Target: pyocin activator protein PrtN from Comamonadaceae.

Target sequence: MLLIQTDGCPTMTVADMSKLLNLTPRSVQNRIYKKDLPFPVFKLADSGEWVAHVSDVATHIDNQREEAAKLMQ

Starting minibinder: SSAEIERALGRVHKLIRLLEAAYAERDKVSPEERRELIRDGERVLRYAQRVLRKYQEPSGQRFILGFSVGQLQKAIERLKNA

Co-folded model of the target and the binder:
């Protein structure tokens, strides 16, 4: 597994994802374990923390907006 | 409007980088240099917050800016408390 370096590239922690998804941190961790999140997550090699790249989350938001627009056509 | 969000994001990320570097080398940064950098960070923070208020339609790009504004605020506070 290649580690993604985060020099100046923002990442979202479980706490950040909890606020975004309106879930408890435990629920987010459960979804990570079950591979049930709508965007990629990865584990930092140094800390073992689960994070998401903010750009991947933004892509998810844009995809949802596009899908919603299609349903209204 | 997308161009304005993108410009704000560039300025926010530049300041985050500068503030984090100043924190990492805080023993070598003069008090005057620290104060000036904090003032610059706060100026960019206010600008980016205005852009967020102006363009409220949800988008991936707007989400990145909102998240990055939070990171800028944390970087400023960390340097203030060093």
């Amino acid at each position: 597994m290649l580690l993604i370096q985060t020099d100046g590239c923002p990442t979202m922690t479980v706490a950040d994802m909890s606020k975004l998804l309106n879930l408890t941190p435990r629920s987010v961790q459960n979804r990570i374990y079950k591979k049930d999140l709508p965007f990629p997550v990865f584990k930092l090699a140094d800390s073992g923390e689960w994070v998401a790249h903010v750009s991947d989350v933004a892509t998810h938001i844009d995809n949802q907006r596009e899908e919603a627009a299609k349903l209204m056509q | 409007s997308s161009a304005e969000i993108e410009r704000a994001l560039g300025r926010v990320h530049k300041l985050i980088r500068l503030l984090e570097a100043a924190y990492a080398e805080r023993d070598k940064v003069s008090p005057e240099e620290r104060r000036e950098l904090i003032r610059d960070g706060e100026r960019v923070l206010r600008y980016a917050q205005r852009v967020l208020r102006k363009y409220q339609e949800p988008s991936g790009q707007r989400f990145i800016l909102g998240f990055s504004v939070g990171q800028l605020q944390k970087a400023i506070e960390r340097l203030k408390n060093a």

All structures and shifts in binding here are computed, not measured.

## Trial 1

Gly60Asn versus the template (the best design so far, here the starting binder): predicted weaker. Neither design has a reliable pose, so contacts cannot explain the cost of this helix 3 change.

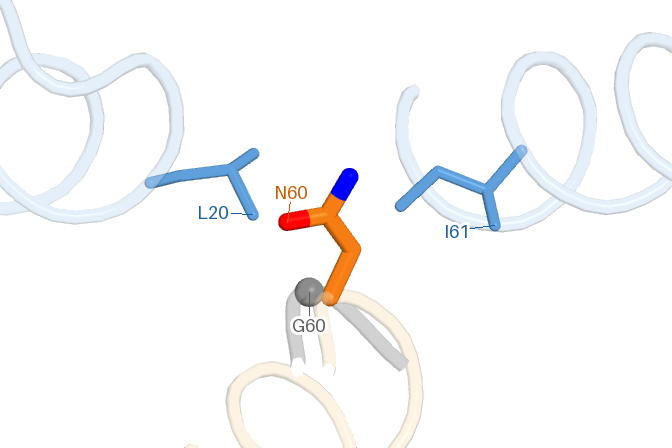
Gly60Asn near target Leu20 and Ile61, with the old binder laid onto the new pose (old side chain gray, new orange, target residues blue). Only one of the repeated predictions is pictured each time, with dashes for its possible hydrogen bonds; only those that persist from model to model count as bonds in the text.

## Trial 2

With Pro58Gln in place, predicted binding stays about level. The loop glutamine hydrogen-bonds to target Arg65 through the backbone, which need not depend on the side chain. The template keeps proline.

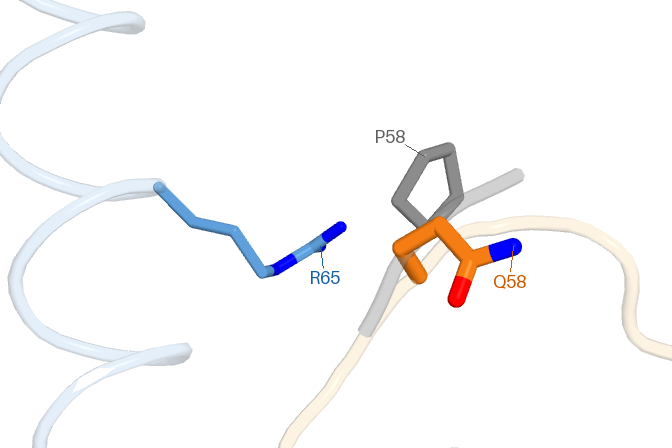
Pro58Gln beside target Arg65.

## Trial 3

Ser2Arg/Tyr23Phe/Gln56Lys is flagged as possibly neutral for predicted affinity and is not kept. Neither Phe23 in binder helix 1 nor the two new loop residues touch the target consistently, which may be why.

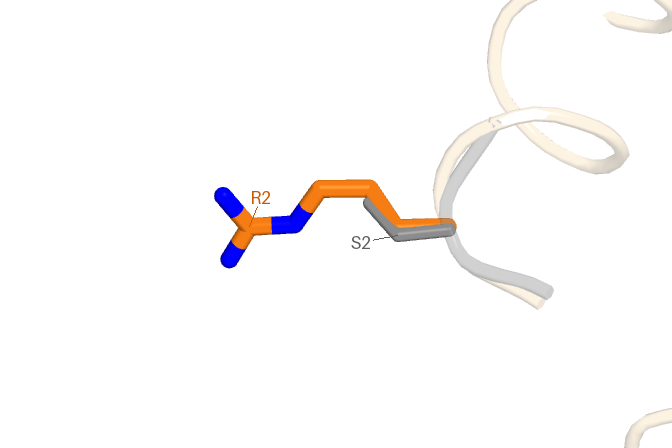
Ser2Arg, with the old binder laid onto the new pose and no target residue close enough to draw.

## Trial 4

In mutant Phe67Arg, predicted binding is roughly preserved. The binder's placement is uncertain with either a ring or a positive charge at this helix 3 position, leaving no contacts to compare. Phenylalanine stays.

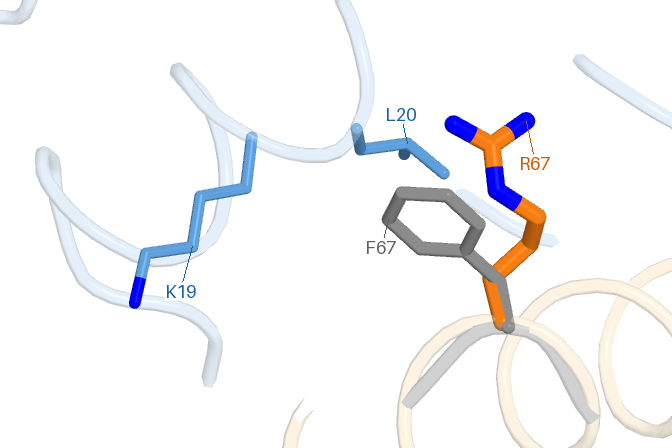
Phe67Arg near target Lys19 and Leu20, with the old binder laid onto the new pose.

## Trial 5

Gly60Asp/Phe63Ile/Phe67Tyr is predicted to make the design bind worse. All three changes lie in helix 3, but with no dependable pose before or after, the loss is unexplained. The template stands.

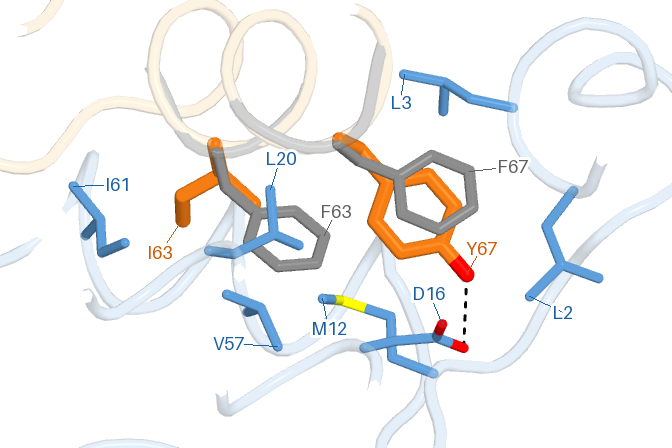
Phe63Ile and Phe67Tyr near target Met12, Asp16, Leu20 and Ile61, with the old binder laid onto the new pose.

## Trial 6

Ile64Glu versus the template: predicted far stronger. The previously uncertain binder now has a defined pose, with Glu64 in helix 3 resting against the target's helical Val54 and Ser55. No salt bridge appears; plausibly the glutamate's methylenes cover the valine while its carboxylate suits the polar surroundings of the serine. This variant becomes the template.

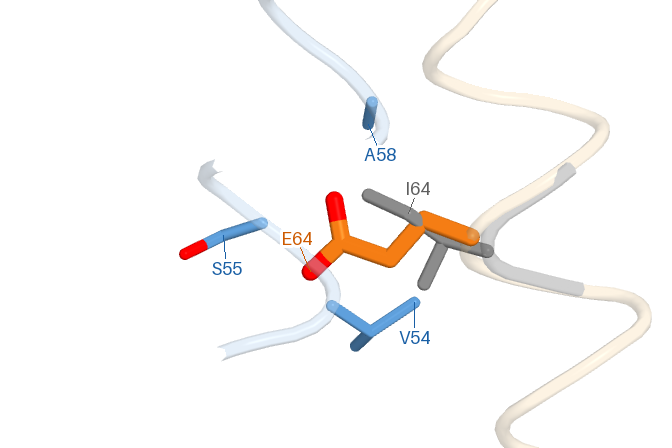
Ile64Glu beside target Val54, Ser55 and Ala58.

## Trial 7

With Phe67Glu in place, predicted binding falls sharply. The template's ring lies against target Pro10, Thr11, Met12, Asp16 and Val54, whereas the variant cannot be placed reliably. A carboxylate probably sacrifices nonpolar packing and may repel Asp16.

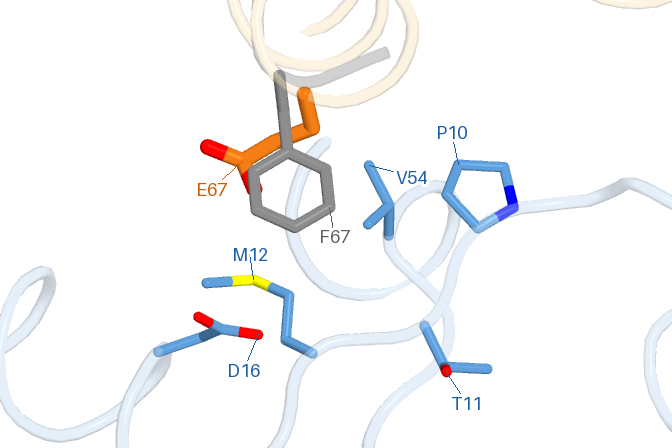
Phe67Glu among target Pro10, Thr11, Met12, Asp16 and Val54.

## Trial 8

Glu64Asp is flagged for a large predicted affinity loss. Contact with target Val54 and Ser55 gives way to an uncertain pose. Aspartate keeps the charge but is one methylene shorter and less favorable in helices, so reach or helix stability likely matters here.

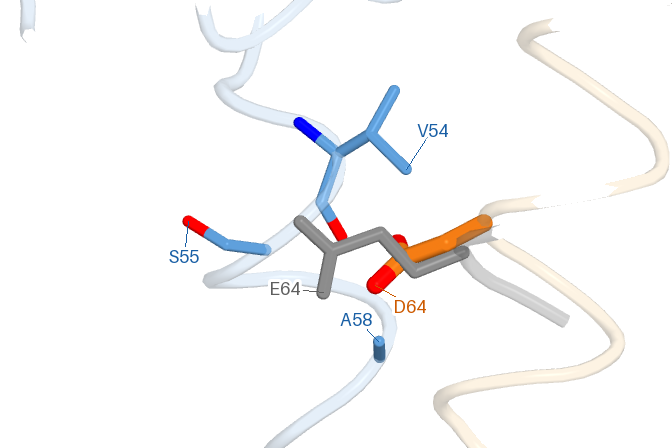
Glu64Asp beside target Val54, Ser55 and Ala58.

## Trial 9

In mutant Pro58Glu, modelled binding is essentially preserved. Both residues make the backbone hydrogen bond to target Arg65, and the new acid forms no salt bridge. Binder His13 gains contact with target Gly8 without evident benefit. The change is dropped.

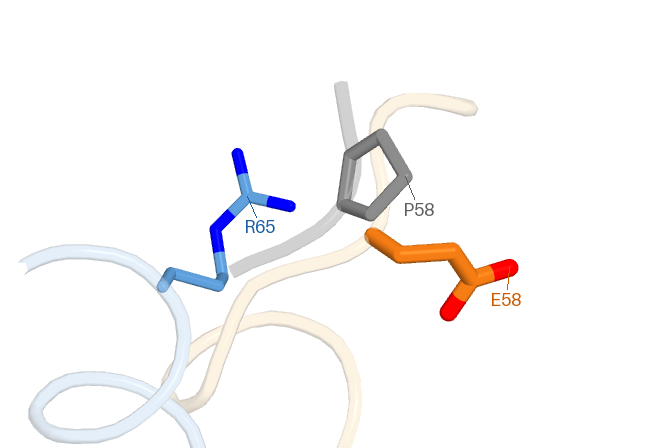
Pro58Glu beside target Arg65.

## Trial 10

Glu20Phe/Gly60Asn/Glu64Arg is predicted to make the design bind far worse. In the template, Glu20 grazes target Leu3, Gly60 makes a backbone hydrogen bond to target Asp62, and Glu64 meets target Val54 and Ser55. The variant has no trustworthy pose. Earlier single changes cast suspicion on positions 60 and 64, but their shares cannot be separated.

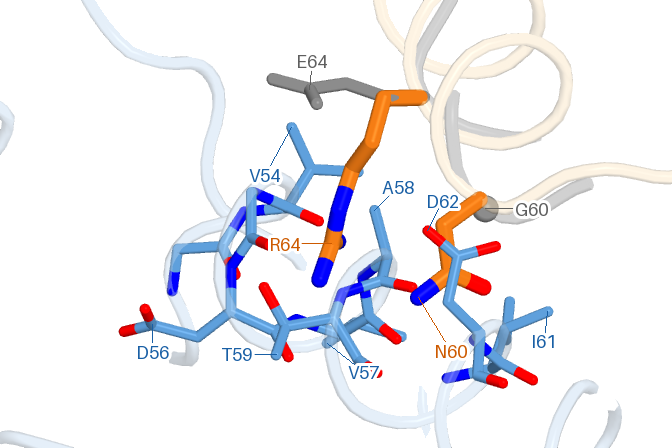
Glu64Arg and Gly60Asn near target Val54, Ser55 and Asp62, with the variant laid onto the template's pose.

## Trial 11

His13Leu/Glu20Asn/Gln61Arg versus the template: predicted stronger. In binder helix 1, Leu13 takes over histidine's contact with target Pro10, and Asn20 brushes target Gln5 as well as Leu3. In helix 3, Arg61 lightly touches target Ala58 in addition to Asp62. Leucine may better suit the nonpolar proline ring, and arginine the nearby acid, but no change is isolated. All three enter the template.

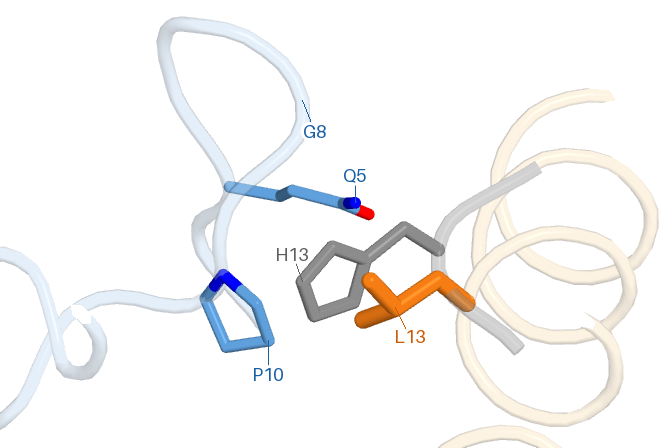
His13Leu beside target Gln5, Gly8 and Pro10.

## Trial 12

With Glu57Lys/Phe63Val/Lys74Leu in place, predicted binding falls steeply. Binder loop position 57 loses its salt bridge to target Arg65. Phe63 spans target Met12, Leu20, Val54, Val57 and Ile61, while the smaller valine reaches only Ile61. Leu74 retains lysine's contacts with target Met1 and Leu3, and Glu64 gains target Ala58. The lost charge pair and uncovered hydrophobic patch are both plausible causes.

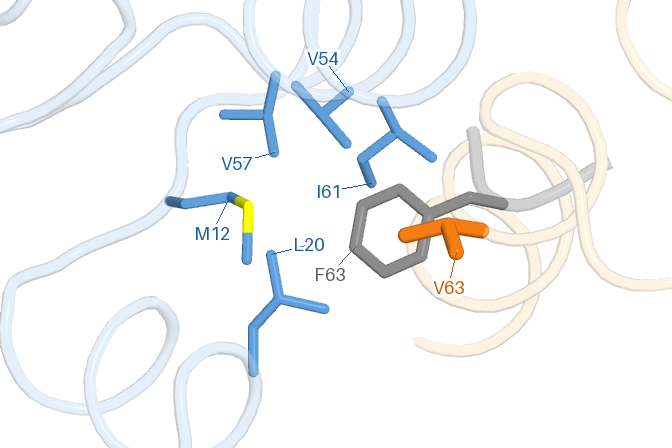
Phe63Val among target Met12, Leu20, Val54, Val57 and Ile61.

## Trial 13

Phe67Tyr is flagged for a predicted affinity loss. Tyrosine keeps phenylalanine's packing partners and adds hydrogen bonds to target Asp16 and the backbone of target Thr11. These bonds may not repay the cost of stripping water from the hydroxyl, so extra contacts are no guarantee of a gain.

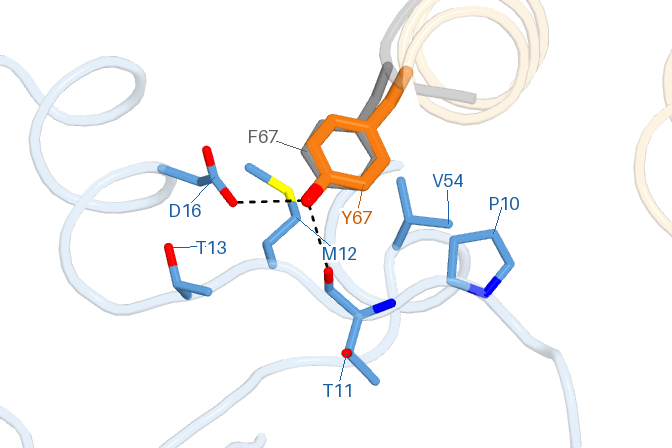
Phe67Tyr among target Pro10, Thr11, Met12, Thr13, Asp16 and Val54.

## Trial 14

In mutant Pro58Trp, predicted binding is about preserved. The indole adds packing against target Leu20 and Ile61, the backbone bond to target Arg65 persists, and binder Ser59 settles against that arginine. The contacts do not explain the lack of gain, and proline stays.

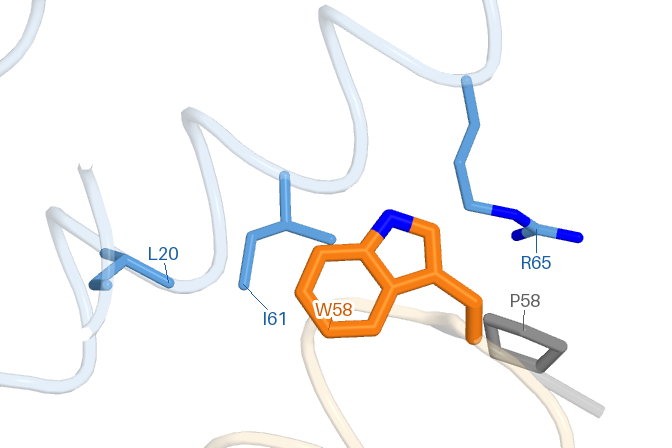
Pro58Trp beside target Leu20, Ile61 and Arg65.

## Trial 15

Gly60Leu/Glu64Gln/Phe67Val is expected to make the design bind far worse. The pose becomes uncertain. The changes add bulk beside target Asp62, remove the charge by target Val54 and Ser55, and take away the ring covering target Pro10 and Met12. Any of these could contribute.

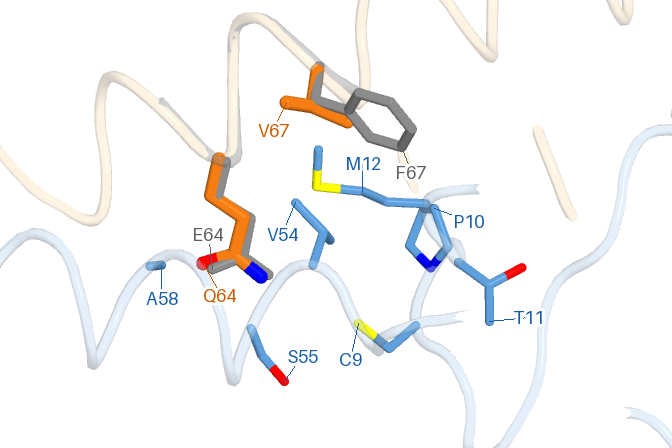
Phe67Val and Glu64Gln near target Pro10, Met12, Val54 and Ser55, with the variant laid onto the template's pose.

## Trial 16

Arg78Phe versus the template: predicted roughly equivalent. This helix 3 position keeps contact with target Leu3 and adds Met1, while binder Arg17 loses target Gly8. The effects may cancel or simply be minor. The change is not kept.

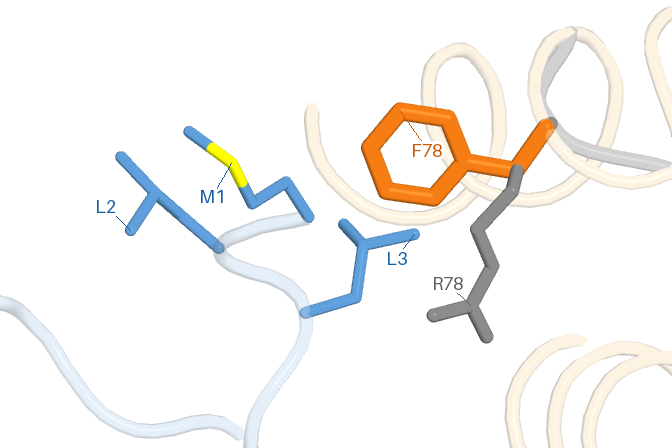
Arg78Phe beside target Met1, Leu2 and Leu3.

## Trial 17

With Ile16Thr/Asn20Lys/Glu57Arg in place, predicted binding falls. Binder positions 16 and 20 lose their glancing contacts around target Leu3, Gln5 and Pro10, and Arg17 leaves target Gly8. At binder position 57, a like charge replaces the salt bridge to target Arg65. Repulsion is a likely contributor, though not tested alone.

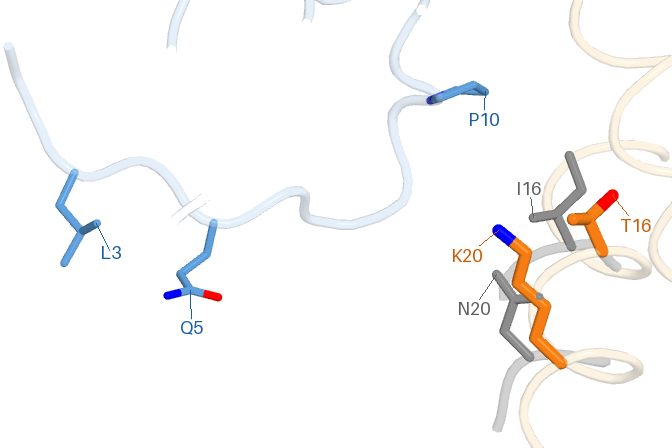
Asn20Lys and Ile16Thr near target Leu3, Gln5 and Pro10.

## Trial 18

Ser59Thr is flagged for a predicted affinity gain and enters the template. Like serine, the loop threonine only skims target Ile61, Asp62 and Arg65. However, binder Glu57 now packs against Arg65, while Pro58 loses its backbone bond to it. The branched side chain may act indirectly by reshaping the loop.

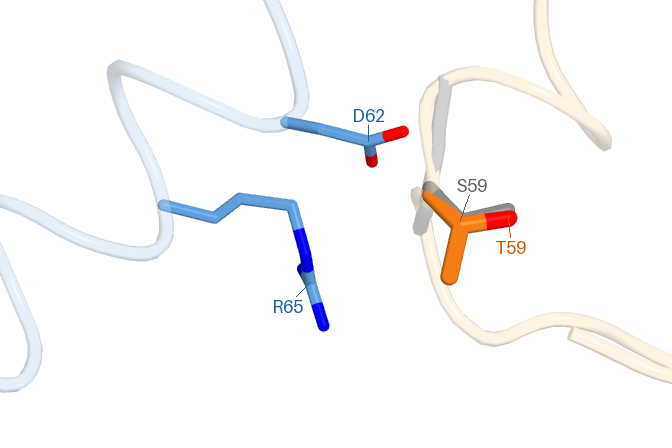
Ser59Thr beside target Asp62 and Arg65.

## What the predictions favor

Best design overall: SSAEIERALGRVLKLIRLLNAAYAERDKVSPEERRELIRDGERVLRYAQRVLRKYQEPTGRRFELGFSVGQLQKAIERLKNA

It carries His13Leu/Glu20Asn/Ser59Thr/Gln61Arg/Ile64Glu, has a confidently modelled interface, and is predicted to bind far better than the start.

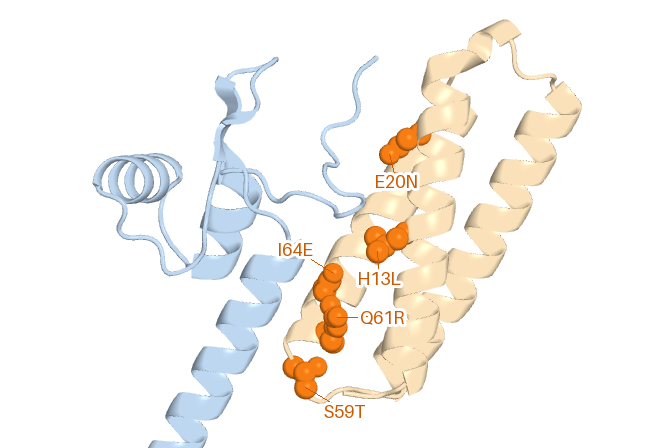
The final complex, with the target pale blue, the binder pale orange and side chains that differ from the start as orange spheres.

The predictions favor a binder whose helix 3 presents two phenylalanines: Phe63 on the target's hydrophobic patch of Met12, Leu20, Val54, Val57 and Ile61, and Phe67 against the target loop from Pro10 to Met12. Between them, position 64 does best as glutamate, reaching target Val54 and Ser55. Gly60 supplies a backbone hydrogen bond to target Asp62. In the preceding loop, the predictions favor an acid at 57 to pair with target Arg65, and threonine at 59. Helix 1 contributes nonpolar Leu13 against target Pro10. Support for Leu13, Glu57 and Phe63 comes only from contacts and combined changes.

The predictions argue against shortening Glu64, putting an acid or a ring hydroxyl at 67, or replacing Gly60 with asparagine. Less directly, they disfavor other side chains at 60, a smaller residue at 63 and a positive charge at 57. Added aromatic bulk at 58 or 78 brings no predicted benefit.